Scientist: What is the target, and where does the antibody sit on it?

Colleague: It is a bacterial helix-turn-helix domain-containing protein, and the site spans helical surface, neighbouring strands and a loop. All the structures and outcomes here are computed predictions, and none is a laboratory measurement.

Scientist: The target sequence is: MHELDDRWLSVDEISQYLGVSSDSVYRWIDKHRMPAHKVGRFWKFKKTEVDDWVRGGGASDQANKGGRGA

The starting antibody Fv is: VH: QVQLVQSGAEVKKPGASVKVSCKGSGYYIRVLDTHWVRQAPGQRLEWIGEILADHDIIKYNQKFKGRVTLTVDISASTAYMELSSLRSEDTAVYYCARGGLTGELNIWGQGTLVTVSS VL: DVVMTQSPLSLPVTPGEPASISCRSSQSLLDSDGDTVLNWYLQKPGQSPQLLIYGISNRFSGVPDRFSGSGSGTDFTLKISRVEAEDVGVYYCMQADEDTVTFGQGTKVEIK

In silico complex, binder last:
């Protein structure tokens, strides 16, 4: 079983998986609706949800301009 | 560019209530926690509570025994803290702060002095 | 509730010298998942607190690398490798468990 496939990932783990900084993940949750779930005081991620969001173009700067802001 | 801007100083009598506002800009207030922390003169920081509007998650410091109410007006990007049945020991600077991804308080408002005097 | 105890409470320093601040919790902050909320904040004179370190050892964005955090269990340390004049103020450690957030008493750092 792949260690990332079926579990809740931390900010550090999803950052490593995507090859980006934690600051990028922070901005994506805030401005790009990156799928994230609060578990206790920590935000956690499901790899499959994040993969779907990336494939849908959510990580691009154009998604922020065309998406739902605050 | 992320900021929290709080309402101005308040002077109240014992037994009254105060409602402090905290307007967030540069981020979507619904998505991240807003915390409230106070500091009485010469004292340590004291956590009052937190609210995450997106999931209606509200947590309070038990010390306040139901005297505090936290709300968020998402459309105005503004969090509120209301403290009732004020006492002289409630005199403090009240801060709002944005919660981060790992429980940290990463952006703080400028503080609101609330003075309770007879 | 978890009690956070800082030492020293007052720390006069000479610019260019190192400084070290200790924070001890009344119970272990090491949870089964490794998800520890242990943070350090600086409150400069007349200002709001600002985040320095989160998750024991991670510097927040824009925090100079002269600041470092370490520790585990009940014992945590903030170090400043070379104190600068702008570092004066009160330093607070903070923990959070699922339901509460508590701060240490503060350590006042001032230039001699």
């Amino acid at each position: 079983m792949h260690e990332l496939d079926d579990r809740w990932l931390s900010v550090d783990e999803i950052s490593q998986y995507l090859g980006v900084s934690s600051d990028s993940v922070y901005r994506w949750i805030d401005k790009h609706r990156m799928p994230a779930h609060k578990v206790g005081r920590f935000w956690k991620f499901k790899k499959t949800e994040v993969d779907d969001w990336v494939r849908g173009g959510g990580a691009s700067d154009q998604a922020n301009k065309g998406g739902r802001g605050a | 560019q992320v900021q929290l801007v709080q309402s101005g100083a308040e002077v109240k009598k014992p037994g009254a209530s105060v409602k402090v506002s905290c307007k967030g800009s540069g981020y979507y207030i619904r998505v991240l926690d807003t915390h409230w922390v106070r500091q009485a003169p010469g004292q340590r920081l004291e956590w009052i509570g937190e609210i995450l509007a997106d999931h209606d998650i509200i947590k309070y410091n038990q010390k306040f025994k139901g005297r505090v109410t936290l709300t968020v007006d998402i459309s105005a990007s503004t969090a509120y803290m209301e403290l009732s049945s004020l006492r002289s020991e409630d005199t403090a600077v009240y801060y709002c702060a944005r919660g981060g991804l790992t429980g940290e308080l990463n952006i703080w408002g400028q503080g609101t002095l609330v003075t309770v005097s007879s | 509730d978890v009690v956070m105890t800082q030492s020293p409470l007052s720390l006069p320093v000479t610019p260019g010298e190192p400084a070290s601040i200790s924070c001890r919790s009344s119970q272990s902050l090491l949870d089964s998942d490794g998800d520890t909320v242990l943070n350090w904040y600086l409150q400069k004179p007349g200002q709001s607190p600002q985040l320095l370190i989160y998750g024991i050892s991670n510097r927040f964005s824009g925090v100079p690398d002269r600041f470092s955090g370490s520790g585990s269990g009940t014992d945590f340390t903030l170090k400043i490798s070379r104190v600068e004049a702008e570092d004066v103020g009160v330093y607070y450690c903070m923990q959070a468990d699922e339901d509460t957030v508590t701060f240490g008493q503060g350590t006042k750092v001032e230039i001699k």

HC and LC mark its heavy and light chains, each numbered sequentially. What does HC T102H do?

Colleague: HC Thr102, in CDR-H3, rests against target Phe42. With histidine there, predicted binding is essentially unchanged, so the starting design remains the current lead. The histidine hydrogen-bonds to target Asp12, but the Phe42 contact goes, as does a backbone hydrogen bond between HC Gly103 and target Arg41. The gain and losses may cancel.

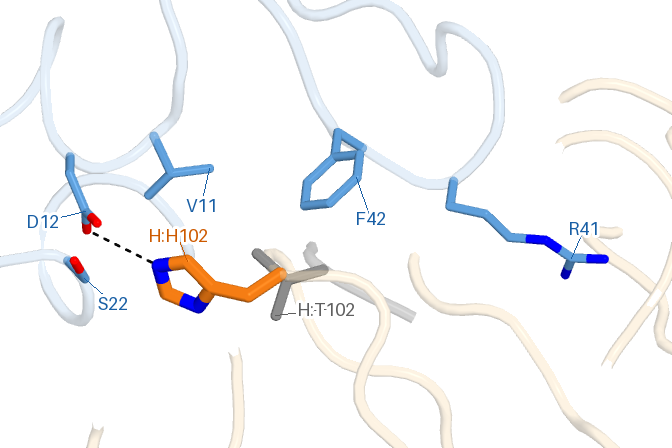
HC T102H is shown with the old side chain in gray, the new one in orange, and target Val11, Asp12, Ser22, Arg41 and Phe42 in blue. Dashes in these pictures mark polar contacts in a single prediction; the discussion ignores those that don't recur across predictions.

Scientist: What about HC T102D, replacing that same threonine beside target Phe42?

Colleague: Predicted binding is stronger, and this mutant becomes the current lead. The aspartate keeps the Phe42 contact, and HC Val31 now meets target Ile29. That extra packing may help, but the aspartate also lies near the negative charge of target Asp12, so the contacts explain the gain only partly.

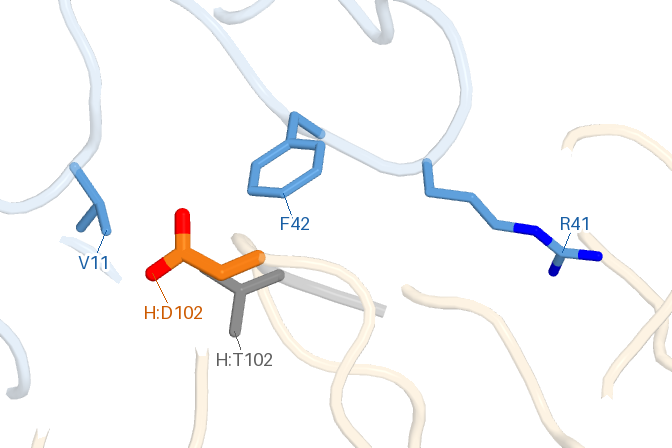
HC T102D is shown with target Val11, Arg41 and Phe42.

Scientist: How does HC D54Y + LC T36G + LC V37T fare?

Colleague: HC Asp54, in CDR-H2, has no consistent target partner. In CDR-L1, LC Thr36 grazes target Phe42, and LC Val37 lies against target Arg41 and Phe42. This mutant is expected to be a far weaker binder and is dropped. It cannot be placed reliably on the target. A polar threonine and a flexible glycine may loosen the support for Phe42, though no mutation can be blamed individually.

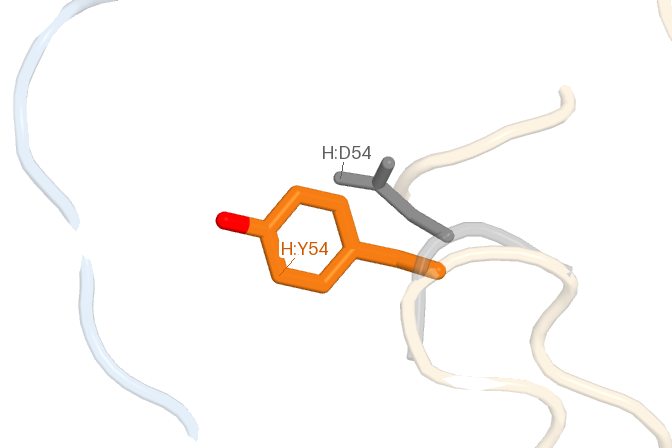
HC D54Y is shown with the mutant laid onto the earlier pose, with no target residue near enough to draw.

Scientist: And HC L52D + HC R98N + LC D35I?

Colleague: HC Leu52, in CDR-H2, contacts target Lys38 and Trp43, while HC Arg98, in CDR-H3, leans on target Tyr26. LC Asp35, in CDR-L1, touches target Phe42 and forms a salt bridge with target Lys44. Predicted binding is much weaker, so the current lead stands. No dependable pose emerges. Isoleucine cannot form a salt bridge, and the HC mutations offer less nonpolar surface to the aromatic rings, any of which could matter.

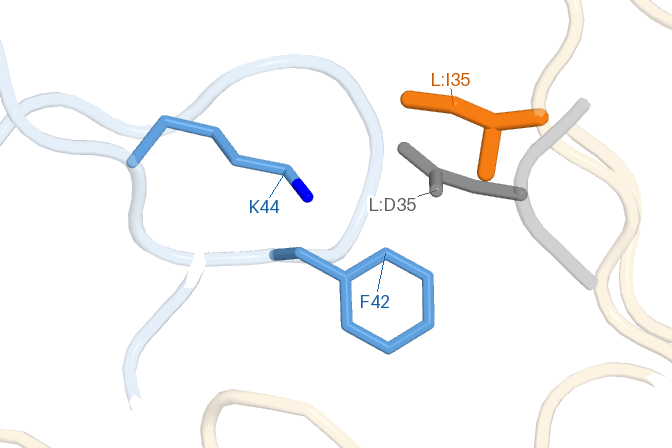
LC D35I is shown with target Phe42 and Lys44.

Scientist: What happens with HC H55M + HC G100F + LC D35V?

Colleague: HC His55, in CDR-H2, sits against target Trp43, and HC Gly100, in CDR-H3, brushes target Tyr26 and Trp43. LC Asp35 again pairs with target Lys44 beside Phe42. The mutant is set aside, with far weaker predicted binding and no trustworthy placement. Losing the aspartate's charge may hurt, or a phenyl ring may not fit where glycine sits, but these effects cannot be separated.

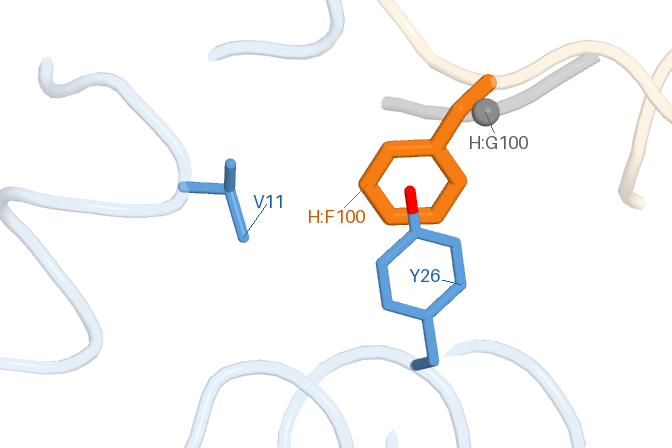
HC G100F is shown with the mutant laid onto the earlier pose, beside target Val11 and Tyr26.

Scientist: What about HC L32T + HC L101K + HC G103Y?

Colleague: HC Leu32, in CDR-H1, touches target Tyr26 and Trp43. In CDR-H3, HC Leu101 nestles among target Val11, Tyr26, Ile29 and Trp43, with backbone hydrogen bonds to Tyr26 and Trp43. HC Gly103 bonds to the backbone of target Arg41. This mutant is expected to be a stronger binder, and all three mutations join HC T102D in the current lead.

The pose shifts. HC Thr32 only skims target Tyr26, HC Lys101 lies against target Phe42, and HC Tyr103 has no stable partner. In CDR-H1, HC Tyr28 trades its backbone hydrogen bond to target Asp30 for packing against target Tyr26 and Arg27, and HC Arg30 gains a hydrogen bond to the Asp30 backbone. HC Leu52 leaves target Trp43, and HC Arg98 leaves target Tyr26. A better fit of CDR-H1 along the helix may outweigh the losses, but the credit belongs to the combination.

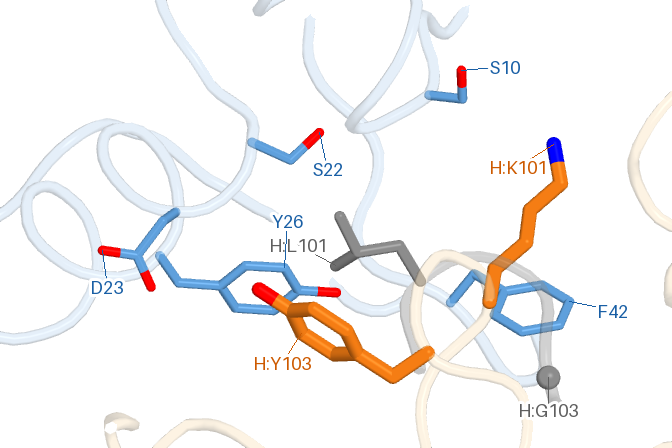
HC L101K + HC G103Y is shown with the old binder laid onto the new pose, beside target Ser10, Ser22, Asp23, Tyr26 and Phe42.

Scientist: From there, what does HC T32F + HC G100A + HC K101L do?

Colleague: HC Thr32 lightly touches target Tyr26, while HC Gly100 grazes target Phe42 and HC Lys101 rests on it. Predicted binding is far weaker, and the current lead is kept. The pose is too uncertain to read contacts from. Added bulk at HC positions 32 and 100 may not suit the shifted arrangement, and restoring leucine need not restore its earlier contacts.

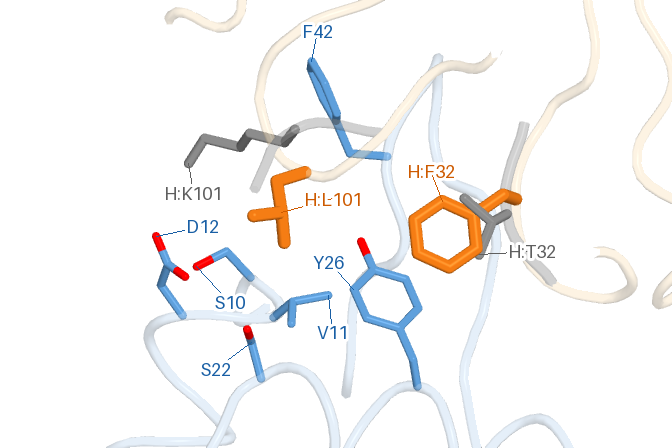
HC K101L + HC T32F is shown with target Ser10, Val11, Asp12, Ser22, Tyr26 and Phe42.

Scientist: And HC Y28G + HC R30K + LC D97L?

Colleague: HC Tyr28 lies across target Tyr26, Arg27 and Asp30. HC Arg30 contacts Asp30, forms a salt bridge with it, and hydrogen-bonds to the target backbone at Ile29 and Asp30. LC Asp97, in CDR-L3, makes a backbone hydrogen bond to target Arg41. A much weaker binder is expected, so nothing carries forward. No reliable pose is available. Glycine removes the ring, and lysine keeps arginine's charge without its spread of hydrogen-bond donors, so the hold on the helix plausibly suffers. The LC mutation may contribute too.

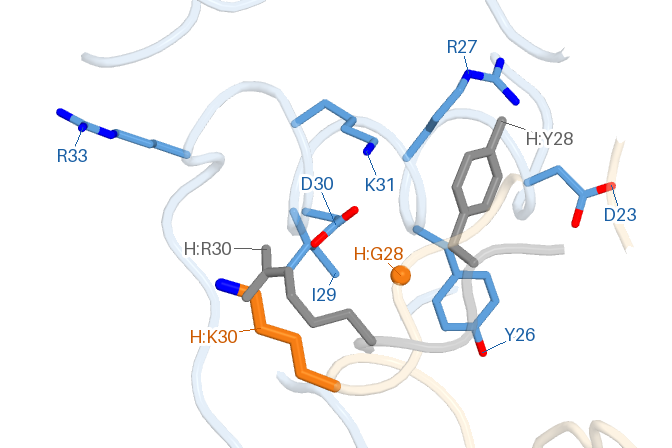
HC R30K + HC Y28G is shown with target Asp23, Tyr26, Arg27, Ile29, Asp30, Lys31 and Arg33.

Scientist: What about HC Y28R alone, replacing the ring that covers target Tyr26, Arg27 and Asp30?

Colleague: Predicted binding is weaker, so tyrosine stays. The arginine contacts target Arg27 and Asp30 and makes a salt bridge with the latter. Elsewhere, HC Leu52 meets target Trp43 and HC Lys101 meets target Asp12. However, the Tyr26 contact is lost and a positive charge now sits beside Arg27, which probably costs more than those additions repay.

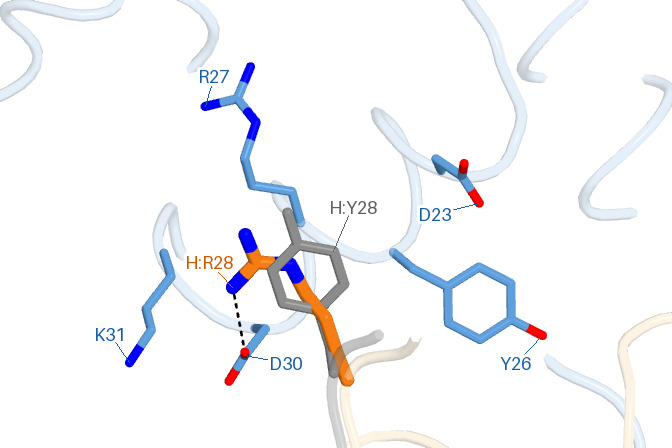
HC Y28R is shown with target Asp23, Tyr26, Arg27, Asp30 and Lys31.

Scientist: How does HC V31Y compare with the current lead?

Colleague: HC Val31, in CDR-H1, fits against target Tyr26, Ile29 and Asp30, and its backbone hydrogen-bonds to target Trp43. The tyrosine mutant is expected to be a far weaker binder and is not kept. Its position on the target is unresolved. The likeliest reading is that a space suited to a small branched side chain cannot accept a large ring.

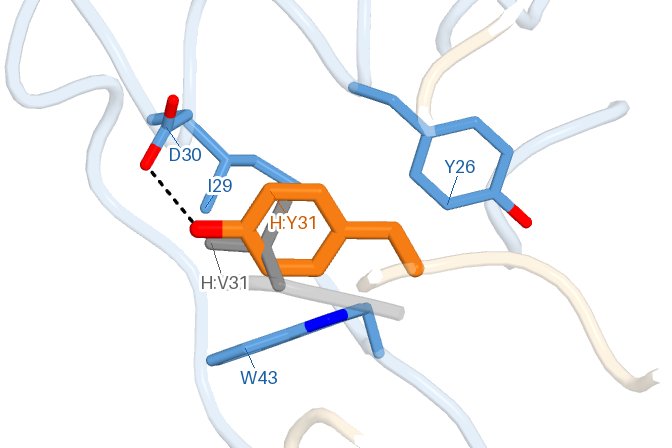
HC V31Y is shown with target Tyr26, Ile29, Asp30 and Trp43.

Scientist: What comes of HC G100A + HC K101L + LC E98D?

Colleague: HC Gly100 brushes target Phe42, HC Lys101 lies against it, and LC Glu98, in CDR-L3, just reaches target Arg41. Predicted binding is much weaker, leaving the current lead in place. Both HC positions now meet target Tyr26 instead, the alanine faintly and the leucine through packing and a backbone hydrogen bond. LC Asp98 skims target Gly40 and Arg41. Both mutants containing HC G100A + HC K101L fare badly, which suggests that the pair unsettles CDR-H3, although neither isolates it.

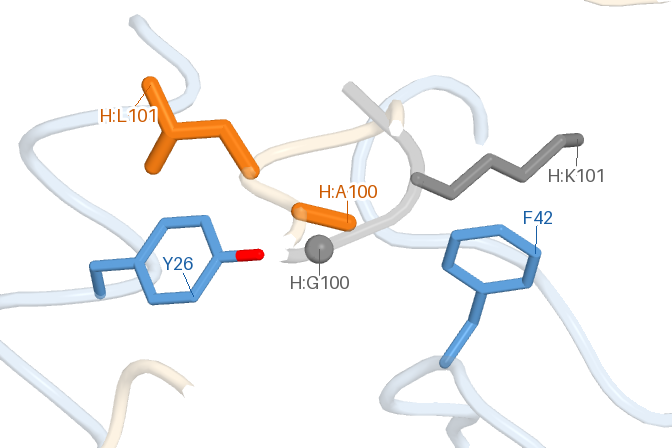
HC K101L + HC G100A is shown with the old binder laid onto the new pose, beside target Tyr26 and Phe42.

Scientist: And LC D99E?

Colleague: LC Asp99, in CDR-L3, makes only glancing contact with target Arg41. Predicted binding is about the same, and the current lead is retained. Glutamate touches Arg41 just as lightly, while HC Leu52 gains contact with target Trp43 and LC Thr100 gains a backbone hydrogen bond to Arg41. This peripheral position seems to tolerate either acid.

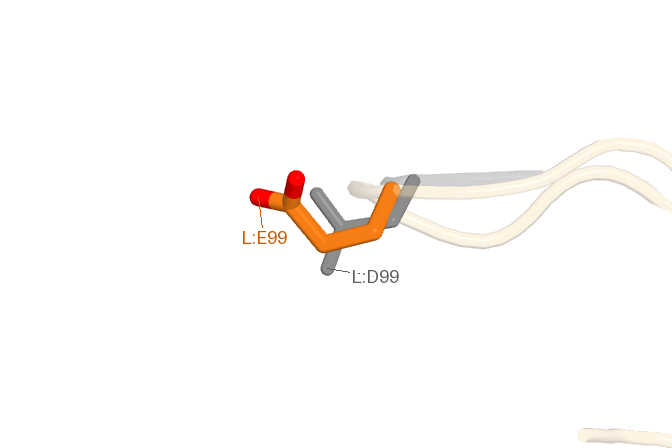
LC D99E is shown with no target residue near enough to draw.

Scientist: What does LC A96E do?

Colleague: LC Ala96, also in CDR-L3, sits against target Arg41. This mutant is expected to be a weaker binder, so alanine remains. Glutamate keeps the contact and adds a salt bridge to Arg41, and LC Glu98 gains a backbone hydrogen bond to it. Those contacts do not explain the result. Perhaps it is costly to strip water from another carboxylate in an already acidic loop.

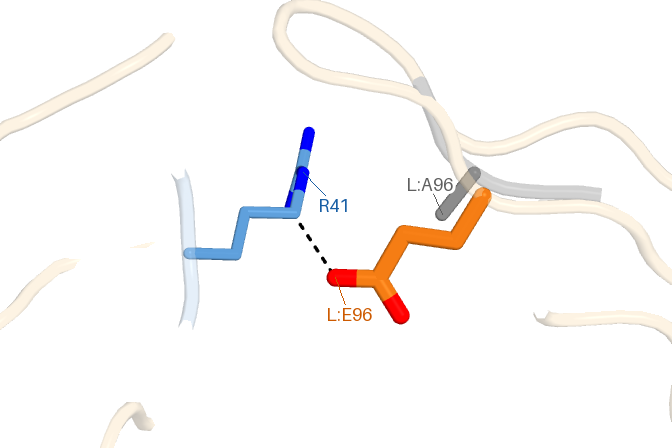
LC A96E is shown with target Arg41.

Scientist: How about HC Y28E, in place of the tyrosine on target Tyr26, Arg27 and Asp30?

Colleague: Predicted binding is far weaker, and the mutation is discarded. Glutamate still touches target Arg27 and Asp30 but misses Tyr26, as arginine does. Since both charges do worse here, the ring's broad packing is probably what matters.

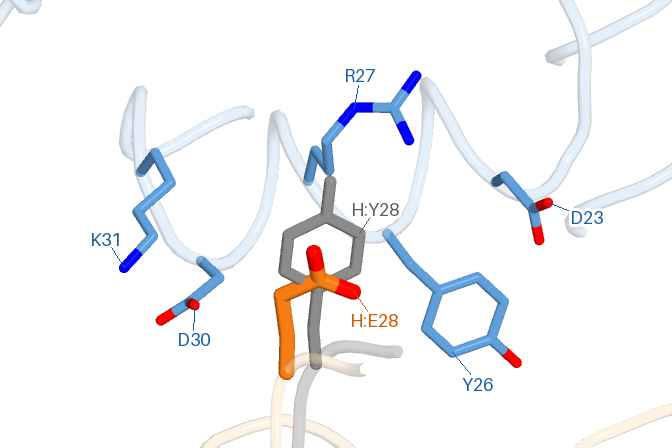
HC Y28E is shown with target Asp23, Tyr26, Arg27, Asp30 and Lys31.

Scientist: And HC D102H?

Colleague: HC Asp102 sits near the like charge of target Asp12. With histidine, predicted binding is stronger, making this mutant the current lead. The pose shifts, and HC His102 hydrogen-bonds to Asp12. HC Lys101 now contacts Asp12 and hydrogen-bonds to target Ser22, and HC Leu52 returns to target Trp43. Target Arg41 loses its salt bridge with HC Glu50 but also escapes the like charge of HC Lys59, and LC Val37 leaves target Phe42.

Replacing repulsion with a hydrogen bond probably helps. Histidine makes that same bond in the starting design without a net gain, so its value appears to depend on the surrounding loop, perhaps on the neighbouring lysine.

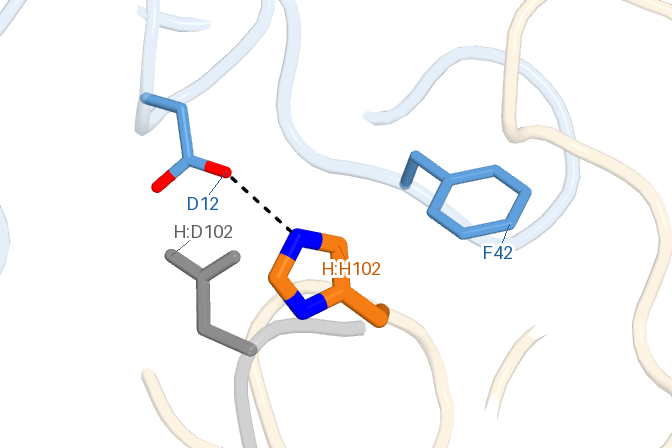
HC D102H is shown with the old binder laid onto the new pose, beside target Asp12 and Phe42.

Scientist: Which design is best overall?

Colleague: It carries HC L32T + HC L101K + HC T102H + HC G103Y relative to the start, with LC unchanged. Its predicted binding is far stronger than the starting design's, though confidence in the modelled interface is moderate. Its sequence is: VH: QVQLVQSGAEVKKPGASVKVSCKGSGYYIRVTDTHWVRQAPGQRLEWIGEILADHDIIKYNQKFKGRVTLTVDISASTAYMELSSLRSEDTAVYYCARGGKHYELNIWGQGTLVTVSS VL: DVVMTQSPLSLPVTPGEPASISCRSSQSLLDSDGDTVLNWYLQKPGQSPQLLIYGISNRFSGVPDRFSGSGSGTDFTLKISRVEAEDVGVYYCMQADEDTVTFGQGTKVEIK

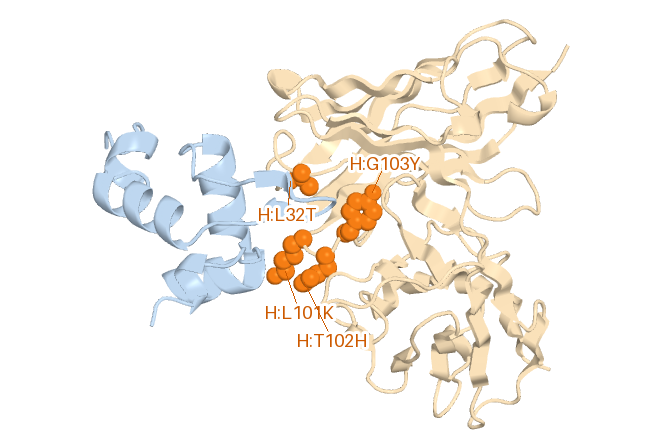
The whole final complex is shown with the target in pale blue, the binder in pale orange, and side chains that differ from the start as orange spheres.

Scientist: So what does this target want from a binder?

Colleague: Along the target helix from Tyr26 to Asp30, the predictions favor an aromatic ring at HC Tyr28 and a compact nonpolar side chain at HC Val31, with HC Arg30 pairing with target Asp30. In CDR-H3 they favor a positive charge and a hydrogen-bond partner for target Asp12, supplied by HC Lys101 and HC His102, while the ring of HC Tyr103 rests on target Arg41 and Phe42.

On the strands, the favored design pairs acids with lysines, HC Asp33 with target Lys38 and LC Asp35 with target Lys44. Nonpolar HC Leu52 covers target Lys38 and Trp43, and the LC Asp97 backbone holds target Arg41 in the loop. Many of these positions are never varied alone, so their individual importance is inferred.

The predictions argue against a charge at HC position 28, a large ring at HC position 31 and glutamate at LC position 96. Less certainly, they disfavor enlarging HC Gly100 or making LC Asp35 nonpolar. They favor preserving close packing around the target's aromatic residues, and a new salt bridge alone does not ensure stronger predicted binding.